Side-chain changes in an antibody Fv designed against a DUF3489 protein

The starting design was an antibody Fv modelled against a mostly helical face of a bacterial DUF3489 domain-containing protein. Every structure and outcome here reflects a computer prediction, not a laboratory measurement.

Target: MASEKIEVENVNHPGKTNRVDAAKYRAARAAMLKLLPKKAPGMTQHEMMVAMRDALPESLFPGTTTSWWMKTVQLDLEAKGLVVREATKPLRWRKK

Starting design: VH: EVQLVQSGAEVKKPGESLKISCKGSGYTSTVLWIGWVRQMPGKGLEWMGIIYLDAGIKRYSPSFQGQVTISADKSITTAYLQWSSLKASDTAMYYCARRDLNPDLDYWGQGTLVTVSS VL: DIVMTQTPLSSPVTLGQPASISCRSSQSLLYDDGTHLLSWLQQRPGQPPRLLIYDASNRASGVPDRFSGSGAGTDFTLKISRVEAEDVGVYYCMQYRSSLRTFGGGTKVEIK

Predicted starting complex, target first:
């Protein structure tokens, strides 16, 4: 049977959605929400990538796909207002 | 200045329990992962596991799964490594190291020497 | 598990001369962001390990520029351009491509 898909948004492309594997999305979303702080300073994209490697099951995310899923989830949660970016250099993200 | 301060050296007998600590200070970030590394006398480094202090997410090396417990108290920025029943083969230096997400394992504690002898 | 193999086991070096340490991994350390997830650590006698190089080639803060890292894929090298007395110790490579971090067996650098 085909795997379940879920629609995701992208804060950089309002009004457009993409369909992704639901099981992978949910696992990555759960991990990101556990990892991101609520208080400044947030995490950079590199920091999130490395942190999610320790938090995600290797069998579901074979090594070359983690940063794509990290970015996919981050952009979706930002579009939905659950994640905010901080105007730092480099940019940082935290939970709202 | 970031520091990781570990609890003092321990001399124990086989079968005894032990909990050693690693306290972070001088750190302004709320993101702190503490990893544990064993160095047996005259030997190299061995990865034991890691914990994210804020959420308690942890992962053990398969060699240490079930042999030790890693825990944390985020309110005092402290990670712990614990044995319920020490063996003579647990004699080693134990280091904690933080995962700075950029870079990994950038600061190390001074080490805690654990000696287990009958 | 990713196996890390270091050579040489021991590197006696004349003061002021270069040293080169090799690290080979059983799997590629390339991550999907283009970064090679390999570090070099220095352990001076009686001291904890110290981070020298991360992401294969980036010097950690406070590390002298005589230390350099290079390599890609499965083959990595740490070079010390001019060995000084304080460089005596054991050097380890460590991969963090996997959440299960593994270390090389170590290379002892000593002055001859």
């Amino acid at each position: 049977m085909a795997s379940e898909k879920i629609e995701v948004e992208n804060v950089n492309h309002p009004g457009k959605t993409n369909r992704v594997d639901a099981a992978k999305y949910r696992a990555a979303r759960a991990a990101m929400l556990k990892l991101l702080p609520k208080k400044a300073p947030g995490m950079t994209q590199h920091e999130m990538m490395v942190a999610m490697r320790d938090a995600l099951p290797e069998s579901l995310f074979p090594g070359t796909t983690t940063s794509w899923w990290m970015k996919t989830v981050q952009l979706d949660l930002e579009a939905k207002g659950l994640v905010v970016r901080e105007a730092t250099k480099p940019l940082r993200w935290r939970k709202k | 200045e970031v520091q990781l301060v570990q609890s003092g050296a321990e001399v124990k007998k086989p079968g005894e329990s032990l909990k050693i600590s690693c306290k972070g200070s001088g750190y302004t970030s709320t993101v702190l992962w503490i990893g544990w590394v064993r160095q047996m006398p005259g030997k190299g480094l061995e990865w034991m596991g890691i914990i994210y202090l804020d959420a308690g997410i942890k992962r053990y090396s398969p060699s240490f799964q079930g042999q030790v417990t890693i825990s944390a108290d985020k309110s005092i920025t402290t990670a712990y490594l614990q044995w319920s029943s020490l063996k003579a083969s647990d004699t080693a230096m134990y280091y904690c190291a933080r995962r700075d997400l950029n870079p990994d394992l950038d600061y190390w504690g001074q080490g805690t020497l654990v000696t287990v002898s009958s | 598990d990713i196996v890390m193999t270091q050579t040489p086991l021991s590197s006696p070096v004349t003061l002021g001369q270069p040293a080169s340490i090799s690290c080979r991994s059983s799997q590629s350390l390339l991550y999907d962001d283009g970064t090679h997830l390999l570090s070099w650590l220095q352990q001076r006698p009686g001291q904890p390990p110290r981070l020298l190089i991360y992401d294969a080639s980036n010097r950690a803060s406070g590390v002298p520029d005589r230390f350099s890292g290079s390599g890609a894929g499965t083959d990595f090298t740490l070079k010390i351009s001019r060995v000084e007395a304080e460089d005596v110790g054991v050097y380890y490579c460590m991969q963090y491509r996997s959440s299960l971090r593994t270390f090389g067996g170590g290379t002892k650098v000593e002055i001859k």

Numbering runs sequentially along each chain. Antibody residues are marked VH or VL, and all others are the target's.

VH Trp33, VH Tyr52, VH Ala55 and VH Ile57 covered the patch around Lys34 and Leu35. In CDR-H3, VH Leu101 rested on Glu47 and VH Asn102 on His46, while VL Tyr31 in CDR-L1 lay against Met49. VH Arg99 and VL Arg101 formed salt bridges with Asp54, close to the similarly charged Arg53. This design was the first baseline.

For the VH Leu101His + VL Tyr31Val + VL Arg101Gln candidate, predicted affinity declined sharply. The original side chains had engaged Glu47, Met49 and Asp54, respectively. The candidate could not be placed reliably on the target, so its contacts were unknown and no single mutation could be blamed.

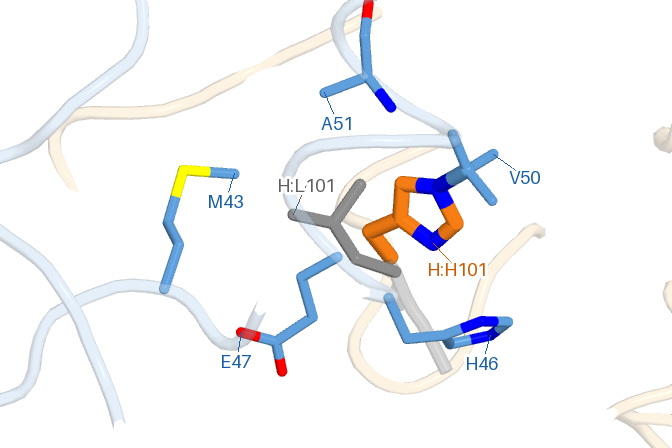
VH Leu101His is shown with the old side chain gray, the new one orange and target residues, including Glu47 and Val50, blue. Only one of the repeated predictions is pictured each time, with dashes for its possible hydrogen bonds; the text goes by what most predictions agree on, which may be fewer bonds.

Set against the baseline, VH Asn102Pro + VL Arg101Tyr was predicted to bind about the same. Proline kept the contact with His46, whereas tyrosine gave up the Asp54 salt bridge and only grazed Arg53. Relief from repulsion by Arg53 may have offset that loss. The baseline stayed.

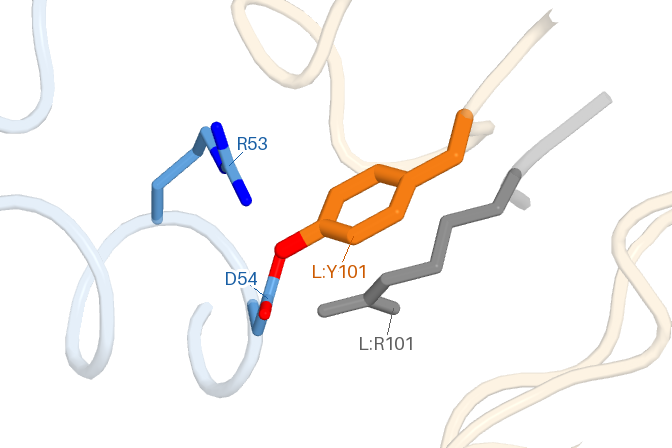
VL Arg101Tyr is shown beside target Arg53 and Asp54.

With VL Arg97Gln, predicted binding held steady. Arginine had only brushed the target, and glutamine made a backbone hydrogen bond to Arg53. Elsewhere, VH Ile57 left Leu35 and VL Asp32 lost its hydrogen bond to Ser67. The mutation was not kept.

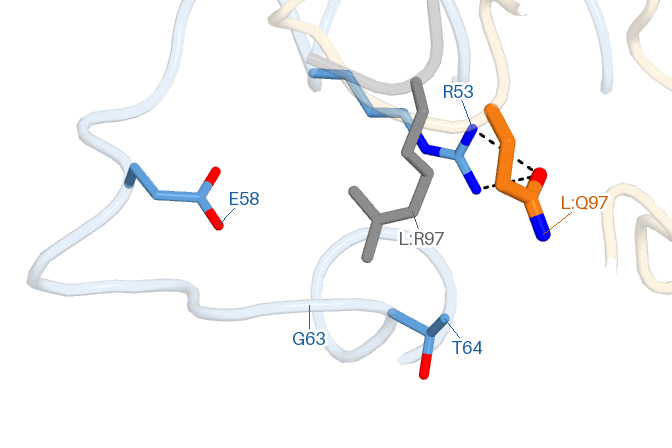
VL Arg97Gln is shown with target Arg53, Gly63 and Thr64.

For VH Val31Leu + VL Tyr31Leu + VL Ser99Glu, computed affinity hardly moved. The VH leucine barely reached Leu35 and Met43, and the VL leucine still lay on Met49. Glutamate settled against Arg53 but also against negatively charged Glu58, perhaps cancelling any benefit. None was carried forward.

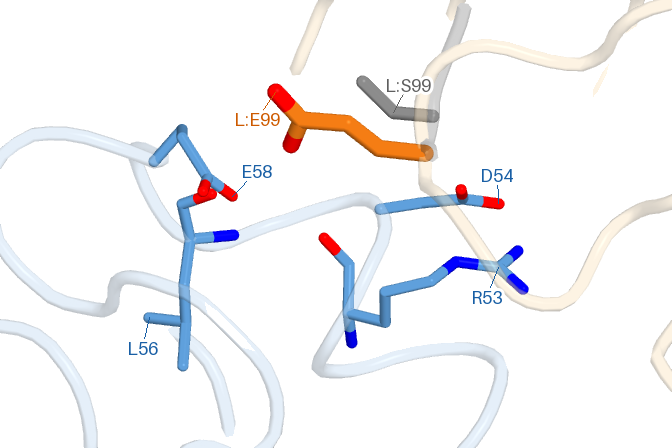
VL Ser99Glu is shown near target Arg53 and Glu58.

VH Ala55Gln and the baseline were predicted to bind alike. Alanine had sat against Lys34, which the longer, polar glutamine only skimmed, and VH Ile57 lost contact with Leu35. Alanine was retained.

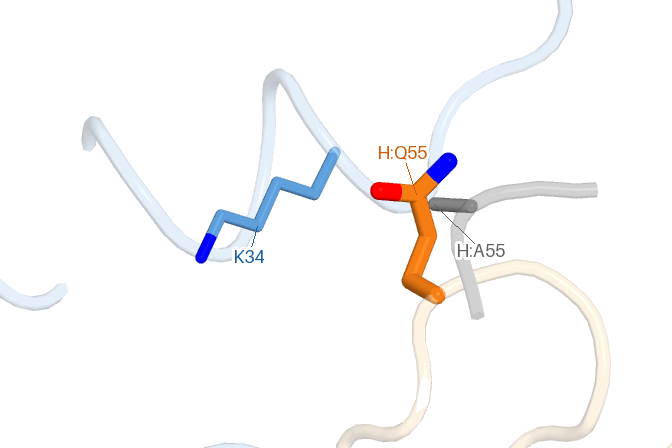
VH Ala55Gln is shown beside target Lys34.

With VL Ser98Asp, modelled binding was essentially unchanged. Both side chains scarcely met Arg53, so the added negative charge found no salt bridge. Serine remained.

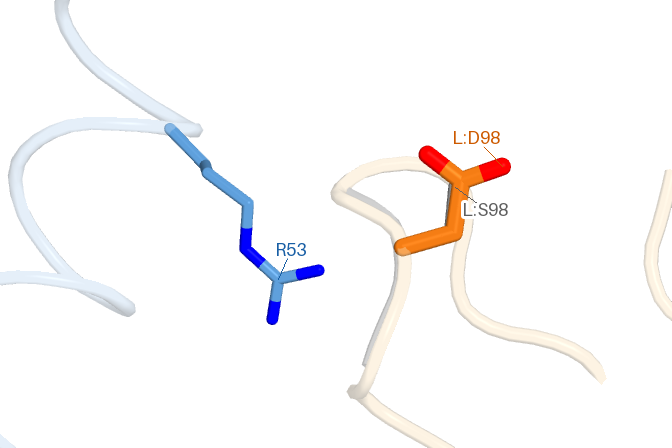
VL Ser98Asp is shown near target Arg53, with the old binder overlaid on the new pose.

For VH Thr28Glu + VH Asp104Gly + VL Tyr31Arg, predicted affinity fell steeply. Of the replaced residues, only the tyrosine had made firm contact, with Met49. A charge beside methionine, or a loop loosened by glycine, might have hurt, but there was no trustworthy pose to support either idea.

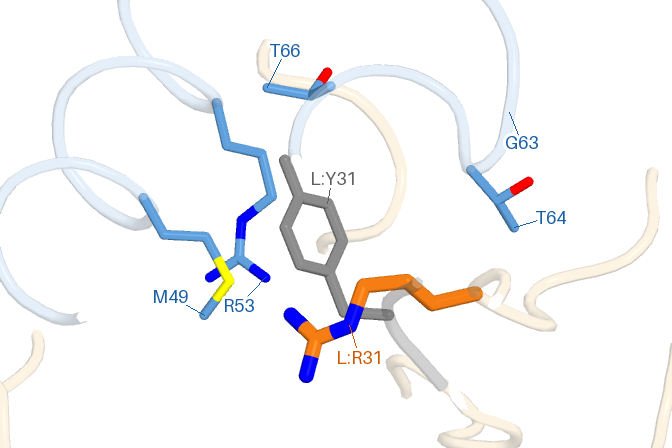
VL Tyr31Arg is shown with target Met49, Arg53 and Thr64.

Compared with the baseline, VL Asp32Phe was expected to bind equally well. It exchanged a hydrogen bond to Ser67 for packing against Met49 and Ser67, while VH contacts with Ala51 and Leu35 slipped. This apparently even trade was not adopted.

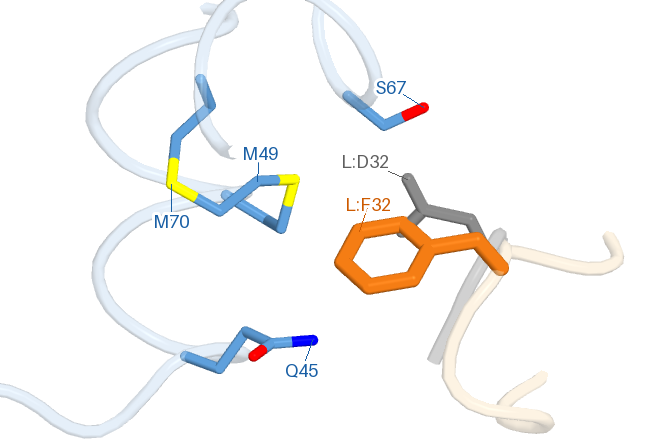
VL Asp32Phe is shown near target Met49 and Ser67, with the old binder overlaid on the new pose.

With VH Tyr52Phe + VL Thr35Ile + VL Ser99Ala, predicted binding improved greatly. Phenylalanine stayed on Leu35 without tyrosine's hydroxyl. Isoleucine reached His46, where threonine had made no lasting contact, and alanine, like serine, just brushed Arg53 and Asp54. Some VH packing on Leu35, Val50 and Ala51 was lost. Each mutation removed a hydroxyl, which may have lowered the cost of shedding water, though none was tested alone. The candidate became the baseline.

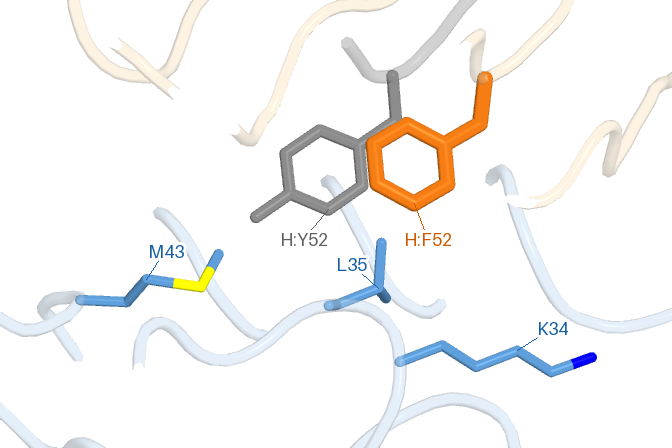
VH Tyr52Phe is shown with target Lys34, Leu35 and Met43.

For VH Leu101Asn + VL Tyr96Asp + VL Arg101Trp, computed affinity dropped far below the new baseline. Leucine had covered Met43 and Glu47, tyrosine had made a backbone hydrogen bond to Arg53, and arginine had paired with Asp54. No dependable pose emerged to show which change mattered.

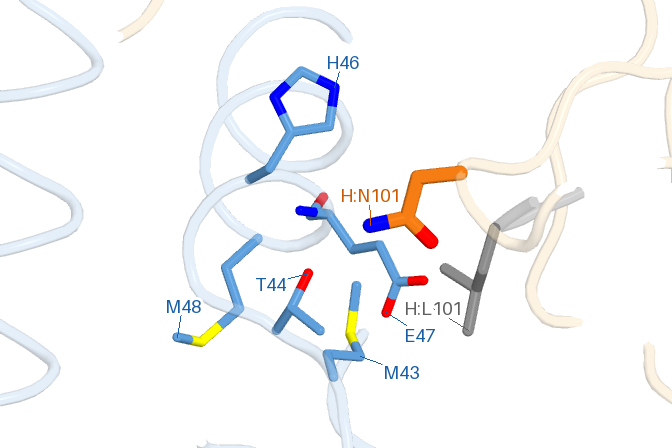
VH Leu101Asn is shown near target Met43 and Glu47, with the candidate overlaid on the earlier pose.

Against the baseline, VH Val31Lys + VL Tyr31Val was predicted to bind much more tightly. Where the VH valine had barely met Leu35, lysine stretched along Leu36 and Pro37 and hydrogen-bonded to the Lys34 backbone, despite nearby Lys95. Its long hydrocarbon stem and terminal amine plausibly suited that spot. The VL valine still touched Met49. Other VH residues gained packing on Val50, Ala51 and Asp54, while some VL contacts with Met49, Arg53 and Ser67 lapsed. Both mutations entered the baseline, sharing the credit.

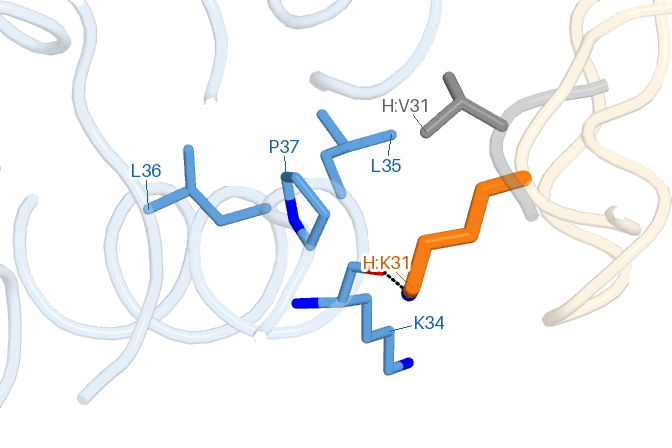
VH Val31Lys is shown with target Lys34, Leu36 and Pro37.

With VL Ala99Asp, predicted binding weakened severely. Aspartate lay against Arg53, as alanine now did, but brought a negative charge close to Glu58. Repulsion may have contributed, although glutamate had been tolerated here in a different background. Perhaps the shorter aspartate had less freedom to turn its charge toward water.

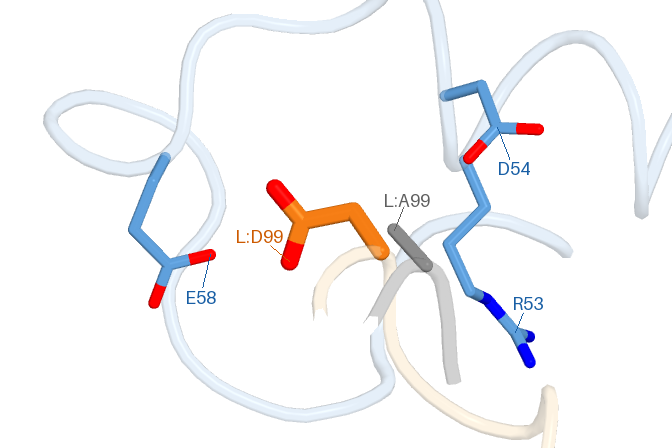
VL Ala99Asp is shown with target Arg53, Asp54 and Glu58.

For VH Ile57Gln, modelled affinity declined greatly. Isoleucine had fitted against Lys34 and Ala55, which glutamine only grazed. VH Lys31 also came away from Leu36 and Pro37. The lost nonpolar packing probably outweighed a new salt bridge between VL Asp32 and Lys71.

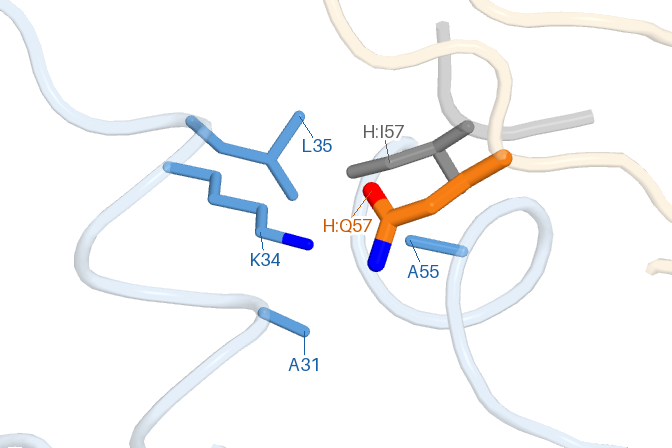
VH Ile57Gln is shown with target Ala31, Lys34 and Ala55.

Relative to the baseline, VH Arg99Tyr was predicted to bind far more weakly. Tyrosine preserved the Val50 contact but replaced the Asp54 salt bridge with a hydrogen bond. Gains elsewhere at Ala51 and Arg53 did not compensate, suggesting that a flexible, positive side chain suited this position better than a neutral ring.

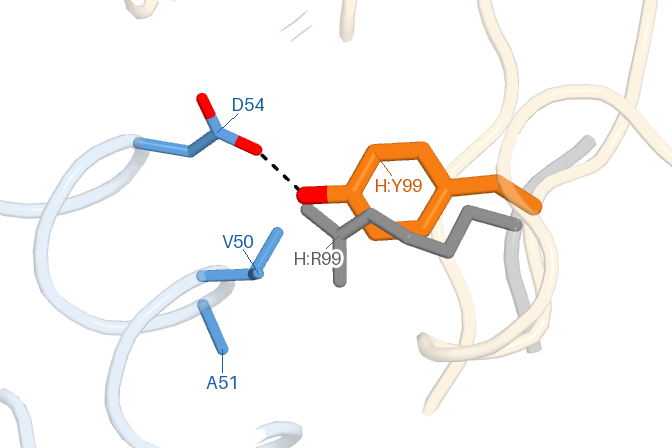
VH Arg99Tyr is shown with target Val50, Ala51 and Asp54.

With VL Val31Phe, predicted binding improved. Valine had reached only Met49, whereas the ring spread over His46, Met49 and Val50, and this broader nonpolar cover probably helped. Alongside it, VL Asp32 closed onto Ser67 and VL Asp33 onto His46 and Met49, although VH Ile50 left Asp54. The mutation joined the baseline.

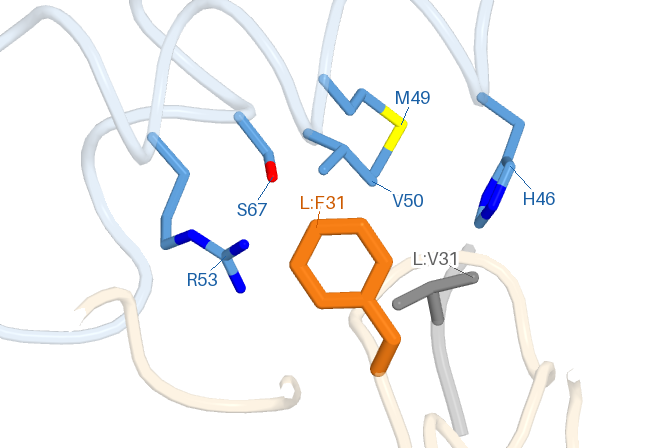
VL Val31Phe is shown with target His46, Met49 and Val50.

For VH Lys31Phe, computed affinity fell sharply. The ring lay on Met43 and Ala51, abandoning Leu36 and Pro37, and could not hydrogen-bond to the Lys34 backbone. VH Ile57 regained Leu35 and VH Arg99 its Asp54 salt bridge, but lysine's contacts apparently mattered more. Lysine stayed.

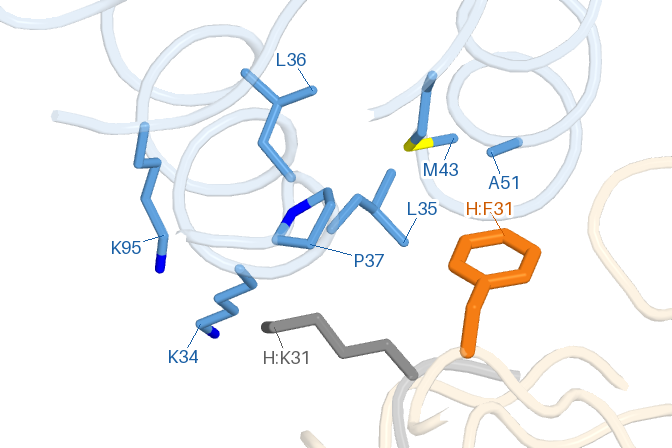
VH Lys31Phe is shown with target Lys34, Leu36, Pro37, Met43 and Ala51.

The best design overall carried VH Val31Lys + VH Tyr52Phe + VL Tyr31Phe + VL Thr35Ile + VL Ser99Ala. It had a confidently modelled interface and was predicted to bind far better than the start.

Final design: VH: EVQLVQSGAEVKKPGESLKISCKGSGYTSTKLWIGWVRQMPGKGLEWMGIIFLDAGIKRYSPSFQGQVTISADKSITTAYLQWSSLKASDTAMYYCARRDLNPDLDYWGQGTLVTVSS VL: DIVMTQTPLSSPVTLGQPASISCRSSQSLLFDDGIHLLSWLQQRPGQPPRLLIYDASNRASGVPDRFSGSGAGTDFTLKISRVEAEDVGVYYCMQYRSALRTFGGGTKVEIK

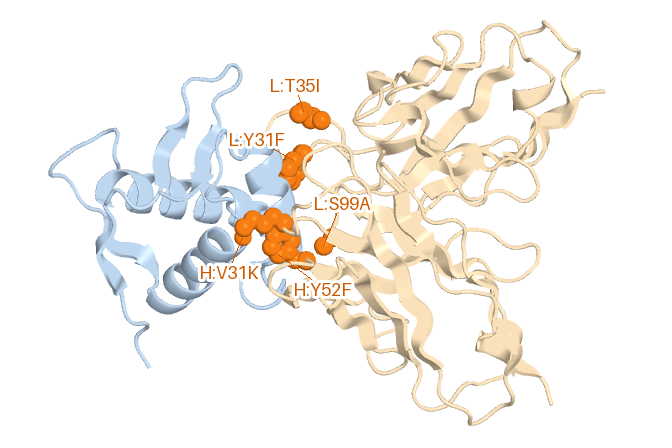
The final complex is shown with the target pale blue, the binder pale orange and side chains that differ from the start as orange spheres.

Around the target's Lys34, the predictions favored lysine at VH 31, able to reach the backbone, and nonpolar isoleucine at VH 57, with VH Trp33 and VH Phe52 covering Leu35. Over His46, Met49 and Val50, they favored phenylalanine over valine at VL 31, and near Val50 and Asp54, arginine over tyrosine at VH 99. VH Phe52, VL Ile35 and VL Ala99 improved on the start as a group, so their separate contributions remained unknown.

The predictions disfavored aspartate at VL 99 near Glu58, glutamine at VH 57 and phenylalanine at VH 31. Candidates that replaced VH Leu101 and VL Arg101 together also fared badly, though each carried another mutation. The substitutions tried at VH 55, VL 32, VL 97 and VL 98 made little predicted difference.